Biochemist: The target is a bacterial HPt domain-containing protein: MTTPIPVVIDQDLEDIVPGYLENRQKDIKDLNKALEEGDFQTASVLGHRMKGSGAGYGFDEITEIGKTIELAAKASDSSAIAEGVSRLVDYLERVEISYE

The starting nanobody, numbered sequentially, is: QVQLVESGGGSVQAGGSLRLSCAASGRTVSDFDIAWFRQAPGKERENVAVIFADGDSTYYAESVKGRFTISRDNAKNTVYLQMNSLKPEDTAVYYCAAFGYSYDGGTPKGFERYWGQGTQVTVSS

The predicted pose of the binder on its target:
Amino acid sequence: MTTPIPVVIDQDLEDIVPGYLENRQKDIKDLNKALEEGDFQTASVLGHRMKGSGAGYGFDEITEIGKTIELAAKASDSSAIAEGVSRLVDYLERVEISYE
Amino acid sequence: QVQLVESGGGSVQAGGSLRLSCAASGRTVSDFDIAWFRQAPGKERENVAVIFADGDSTYYAESVKGRFTISRDNAKNTVYLQMNSLKPEDTAVYYCAAFGYSYDGGTPKGFERYWGQGTQVTVSS
Repeated sequence: MTTPIPVVIDQDLEDIVPGYLENRQKDIKDLNKALEEGDFQTASVLGHRMKGSGAGYGFDEITEIGKTIELAAKASDSSAIAEGVSRLVDYLERVEISYE
Repeated sequence: QVQLVESGGGSVQAGGSLRLSCAASGRTVSDFDIAWFRQAPGKERENVAVIFADGDSTYYAESVKGRFTISRDNAKNTVYLQMNSLKPEDTAVYYCAAFGYSYDGGTPKGFERYWGQGTQVTVSS
């Protein structure tokens, strides 16, 4: 049984959040491709973007995952990047959003 | 501190076009997701379009898809909303908003939201 992760987000962002999260699903695909190709620069860019945006919406975990992936990519640590991707997949499956 | 100034509003006949500009100062627009909102008389403010900081991916409300285009020019620190095939229903005050995470020496400060003053768009039949 997976435990839901409740996240409360500003109501003004309700129409925007689905698109934001869809971009994170695209990031998973792009990160997996970067891992297959050894493309640490792309992984660094994607990690940096998640770090810079996640907390602003209320997704603090996305910011932390982004930090992890960016640092791992700069260290050319493909195992750590893959772990970060797994955390992102798990988070997106478990997050439950409410708007206030 | 970020200031947002909208411009480009005005009156146009149905079927016409306008381009709105949202000029930022204080911080780089590439640090933020930038959205256009609009509020028609007697209605609640609604999101129209978003350009996301991450690679310039975009979102559009169904009512404007195919007619409006949001874009960003980082060199001018400006976001644009190109509005084509305008309809009387597009009449509203249009607001630019920036949503982002604030940093203080690399330490996160918190979520920030900045709004412009609004620019009037009037579409006559």

Structural biologist: All structures and binding outcomes here are computed predictions, not measurements.

Biochemist: In CDR3, binder R113 forms salt bridges with target D10 and D12. Would R113->P be preferred for engaging the target?

Structural biologist: Yes, it is predicted to bind better and becomes the incumbent. Proline makes no steady contact and the pose shifts, so perhaps a stiffer loop outweighs the lost bridges.

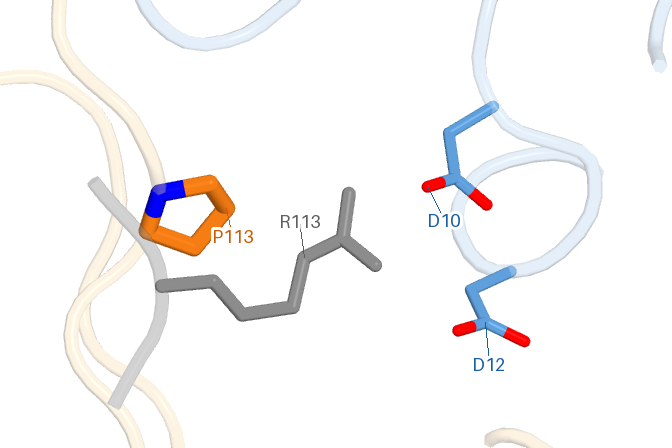
R113->P near target D10 and D12, with the old side chain gray, the new orange and target residues blue. Dashes in these pictures mark polar contacts in a single prediction; only those that persist from model to model count as bonds in the text.

Biochemist: CDR3's F111 rests against target G56. Does F111->Y leave binding better or worse?

Structural biologist: Neither; predicted binding is about equal, so F111 stays. Tyrosine only grazes target A55 and G56, and its hydroxyl apparently adds little.

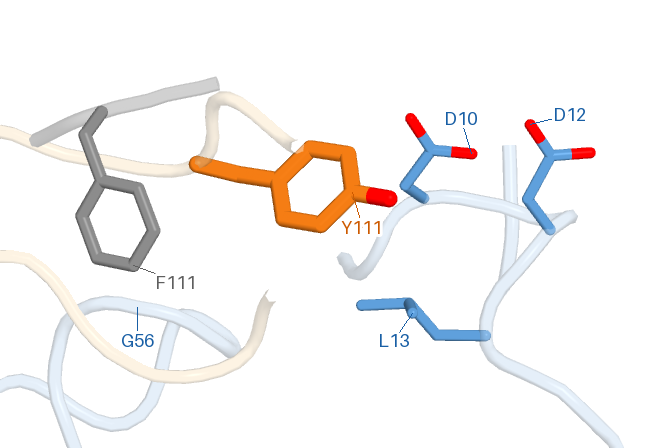
F111->Y with target D10, D12, L13 and G56.

Biochemist: CDR1's D33 hydrogen-bonds to target Y57 and lies against it. Would D33->Y bind weaker or stronger?

Structural biologist: Much weaker, by prediction. No reliable pose emerges, but a bulky ring plausibly cannot replace a short hydrogen-bond acceptor here.

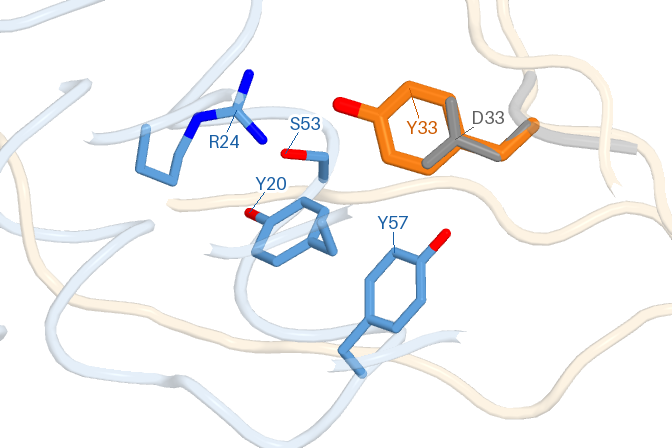
D33->Y laid onto the earlier pose, with target Y20, R24, S53 and Y57.

Biochemist: CDR2's Y59 leans on target D15. How does Y59->L fare?

Structural biologist: About equally in the model, so Y59 remains. Leucine brushes target D15, I16 and G19, suggesting that a ring is dispensable in this design.

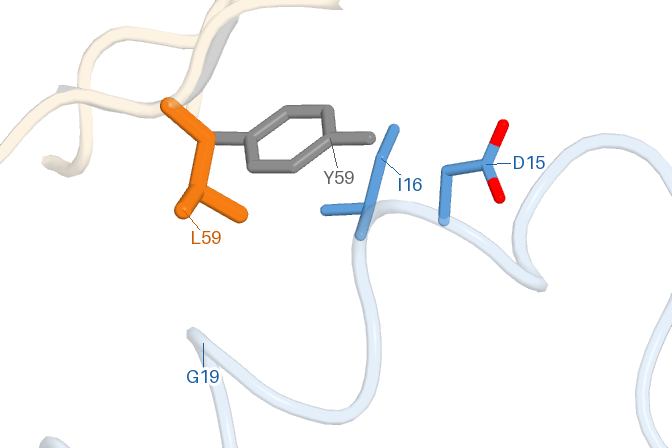
Y59->L with target D15, I16 and G19.

Biochemist: CDR3's Y101 makes a backbone-to-backbone hydrogen bond with target G52. Does Y101->N hold on more tightly?

Structural biologist: Seemingly not; its predicted grip is similar, and Y101 stays. Asparagine keeps that bond, which needs no particular side chain.

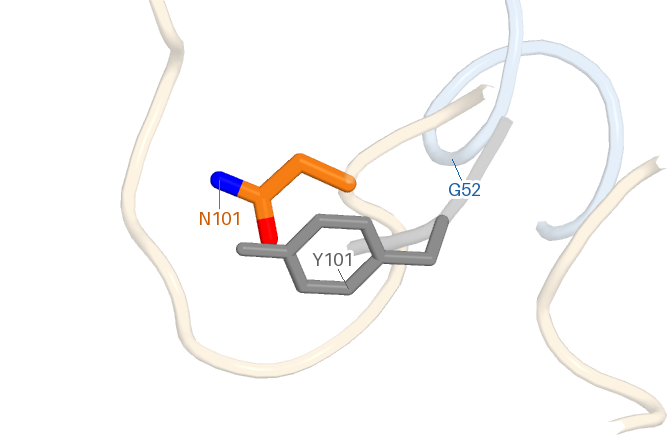
Y101->N with target G52.

Biochemist: CDR2's S57 just grazes target N23. Does S57->G strengthen, weaken or preserve binding?

Structural biologist: Strengthens it, by this estimate, giving a new incumbent. Glycine makes no steady contact, but the backbones of binder D54 and D56 gain hydrogen bonds to target R49 and N23, respectively. D54 loses its salt bridge to target R24. Glycine probably lets the loop settle differently.

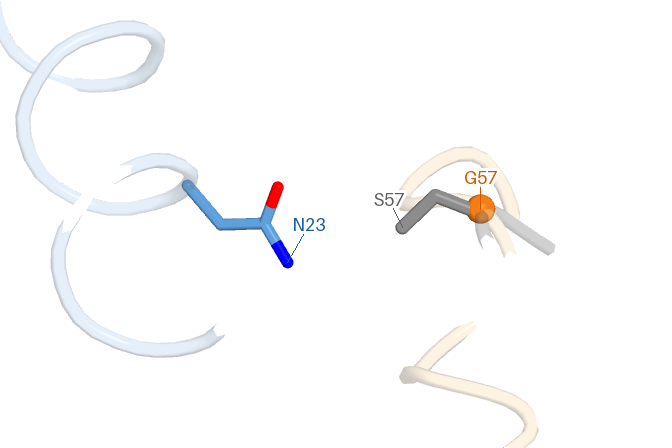
S57->G with target N23.

Biochemist: Binder D54 now bonds through its backbone to target R49. Would D54->Q be preferred?

Structural biologist: No, the incumbent is predicted to bind better. Glutamine hydrogen-bonds to target N23, D27, L46 and M50, but binder D56 loses its hold on N23 and its salt bridge to target R24. The new bonds seem not to repay that loss.

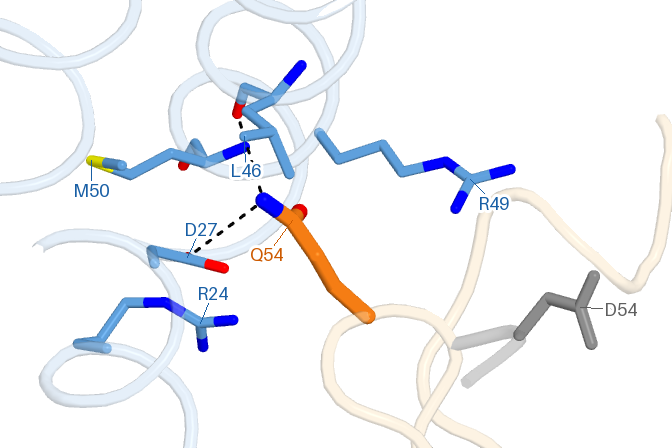
D54->Q with target R24, D27, L46, R49 and M50.

Biochemist: Binder Y59 lies against target D15, while CDR3's G100 skims target G52, S53 and G56. Is Y59->W/G100->K better or worse?

Structural biologist: Far worse in the prediction, with no trustworthy pose. Both edits add bulk and could crowd the interface, but neither can be singled out.

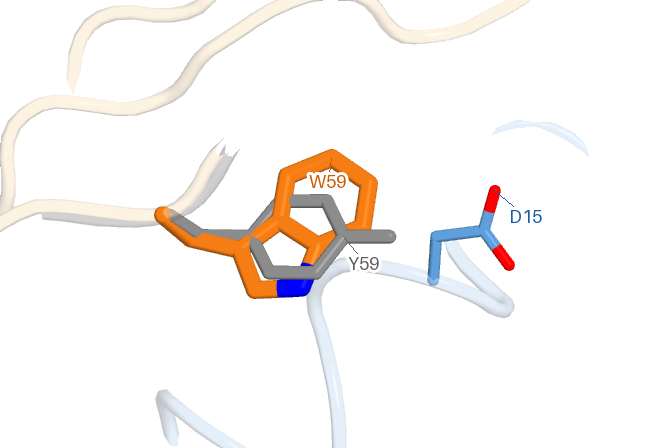
Y59->W laid onto the earlier pose, with target D15.

Biochemist: In CDR3, F99 packs against target L13, I16 and Y57, while E112 has no steady contact. Would F99->Y/E112->K bind weaker or stronger?

Structural biologist: Stronger, the model suggests, and both edits enter the incumbent. Y99 keeps L13 and I16, while K112 has no lasting partner. The pose shifts: binder G55 gains a backbone bond to target R49, and framework R45 loses its salt bridge to target D12. This pair alone cannot show which edit helps.

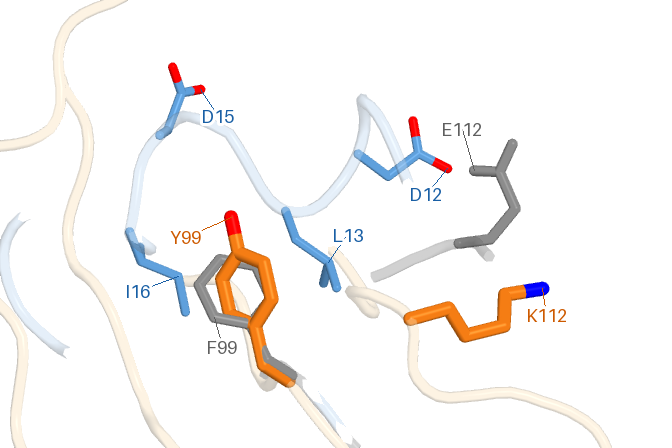
F99->Y/E112->K with target D12, L13, D15 and I16.

Biochemist: CDR2's F52 covers target G19 and Y20. How does F52->S fare?

Structural biologist: Worse, as modelled. Serine only brushes target R49, and binder D54, G55 and D56 lose their backbone bonds. The ring probably both covers the helix and positions the loop.

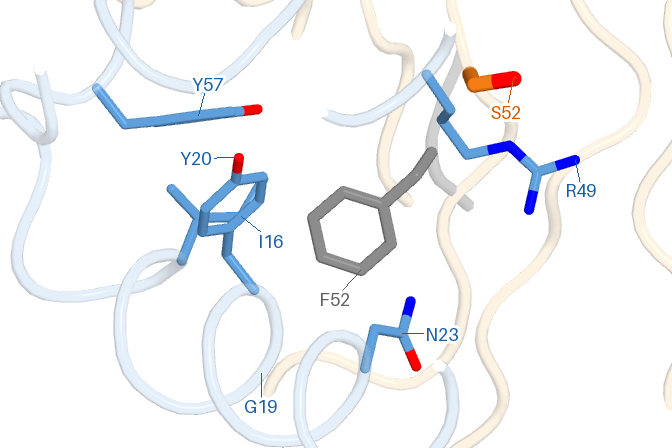
F52->S with target I16, G19, Y20, N23, R49 and Y57.

Biochemist: CDR3's S102 has no steady target contact. Does S102->D hold on more tightly?

Structural biologist: Seemingly not; its predicted grip loosens sharply. Aspartate grazes target G52, the pose shifts, and binder G55 loses its bond to target R49. An unpaired charge may be costly here, though the contacts don't establish that.

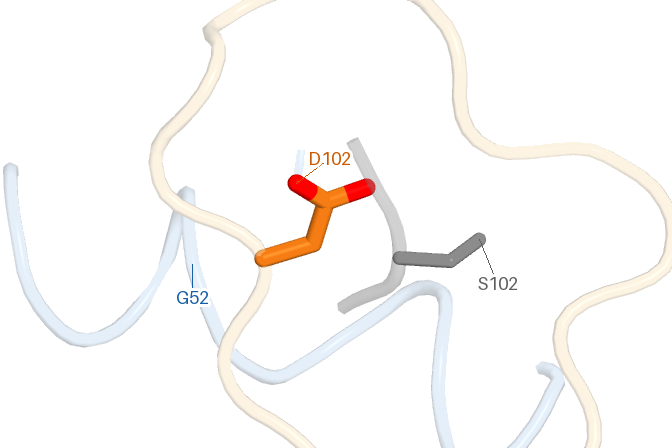
S102->D with target G52.

Biochemist: In CDR2, D54 bonds through its backbone to target R49, and T58 skims target N23. Does D54->Q/T58->H strengthen, weaken or preserve binding?

Structural biologist: Weakens it greatly, by this estimate. Q54 and H58 only brush R49 and N23, respectively, and binder Y101 and F111 lose contact with target G56. Glutamine already looked unfavorable alone, but histidine's share is unknown.

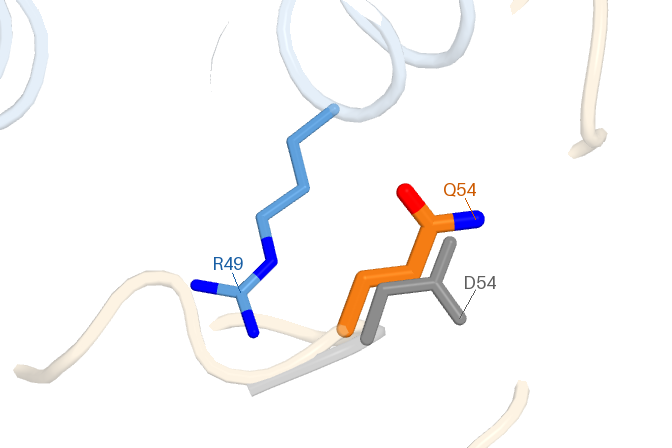
D54->Q with target R49.

Biochemist: Binder D56 bonds through its backbone to target N23, bridges to R24, rests on R49 and sits near the like-charged D27. Binder G57 skims N23. Would D56->G/G57->P be preferred?

Structural biologist: No, the incumbent is predicted to bind far better. Both new residues merely graze N23. The pose shifts, and although binder D54 takes over the R24 bridge, it and G55 lose their backbone bonds to R49. Removing the aspartate, constraining the loop with proline, or both could be responsible.

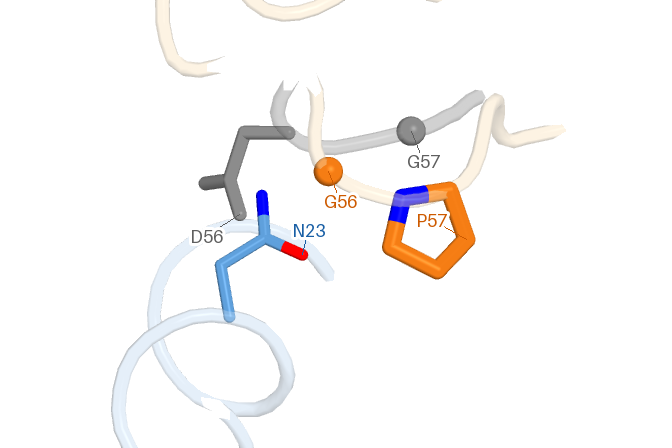
D56->G/G57->P with target N23.

Biochemist: Binder Y99 sits against target L13 and I16. Does Y99->F leave binding better or worse?

Structural biologist: Much worse, by prediction. Phenylalanine keeps both contacts and adds target Y57, but the pose shifts and binder G55 loses its bond to target R49. Since K112 is unchanged, the hydroxyl matters in this background, perhaps by steering the pose, though no hydrogen bond explains it.

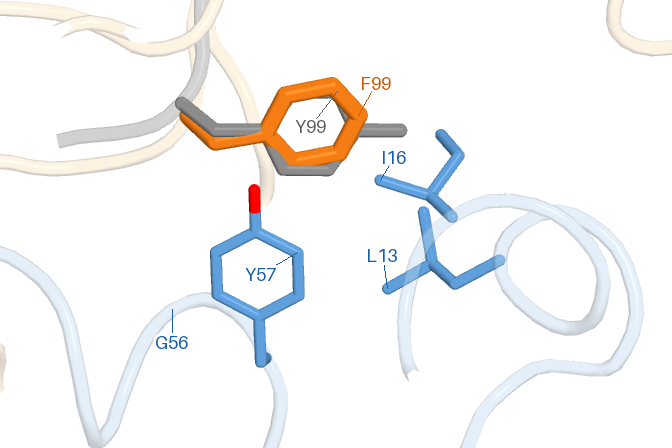
Y99->F with target L13, I16, G56 and Y57.

Biochemist: Binder G57 lightly touches target N23. Would G57->S bind weaker or stronger?

Structural biologist: Weaker, the model suggests. Serine brushes target R49, while binder G55 loses its bond to R49 and D56 its links to target N23 and R24. Again, glycine seems to help by shaping the loop.

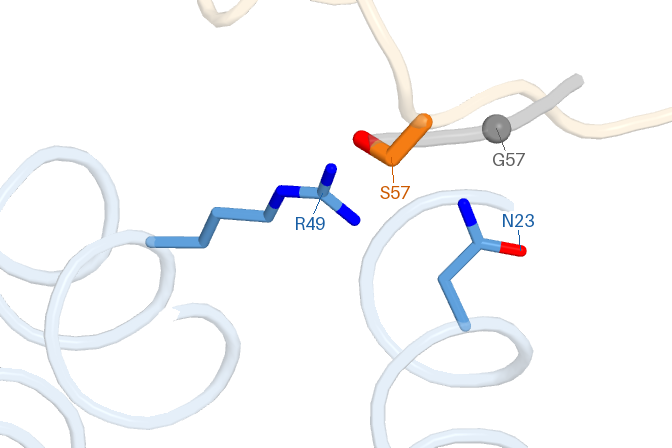
G57->S with target N23 and R49.

Biochemist: Binder F52 lies over target G19 and Y20. How does F52->W fare?

Structural biologist: Far worse, as modelled. Tryptophan also reaches target I16, but the pose shifts, binder D56 loses its bond to target N23, and Y59 leaves target G19 and E22. With serine apparently too small and tryptophan too large, phenylalanine looks the best fit of the three.

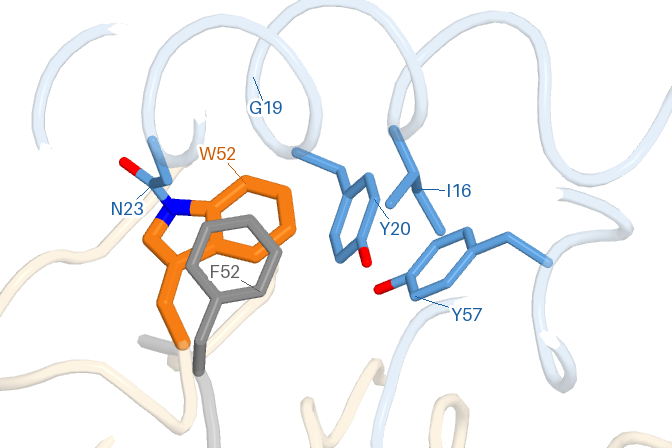
F52->W with target I16, G19, Y20, N23 and Y57.

Biochemist: Which design is best overall?

Structural biologist: The one carrying S57->G/F99->Y/E112->K/R113->P. It is predicted to bind far better than the start, with moderate confidence in its interface.

Its sequence is: QVQLVESGGGSVQAGGSLRLSCAASGRTVSDFDIAWFRQAPGKERENVAVIFADGDGTYYAESVKGRFTISRDNAKNTVYLQMNSLKPEDTAVYYCAAYGYSYDGGTPKGFKPYWGQGTQVTVSS

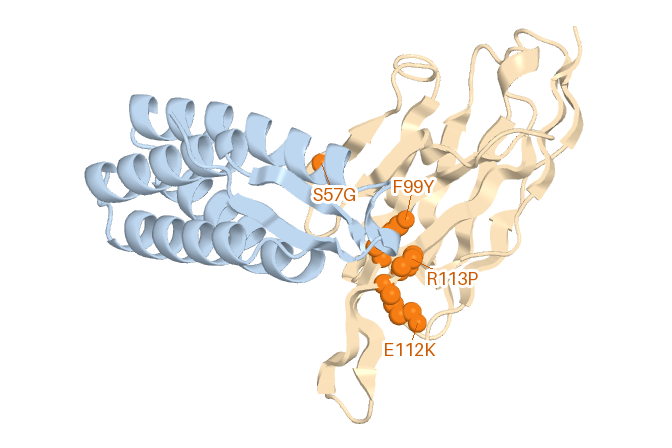
The final complex, with the target pale blue, the binder pale orange and changed side chains as orange spheres.

Biochemist: What does this target want from a binder?

Structural biologist: The predictions favor aromatic rings against its helices: phenylalanine at binder position 52 over target G19 and Y20, and tyrosine at 99 against target L13 and I16. Binder F111 also meets target L13, G56 and Y57, while the short, acidic D33 hydrogen-bonds to that tyrosine.

They also favor a CDR2 loop with D54, G55 and D56 offering backbone bonds to target R49 and N23, D56 pairing with target R24, and glycine at 57. At binder position 113, proline beats arginine despite the lost salt bridges. Binder positions 59, 101 and 111 each tolerated a substitution in an earlier design.

Avoid tyrosine at binder position 33, serine or tryptophan at 52, glutamine at 54 and aspartate at 102. Added contacts do not improve the prediction when they come at the cost of CDR2's existing bonds.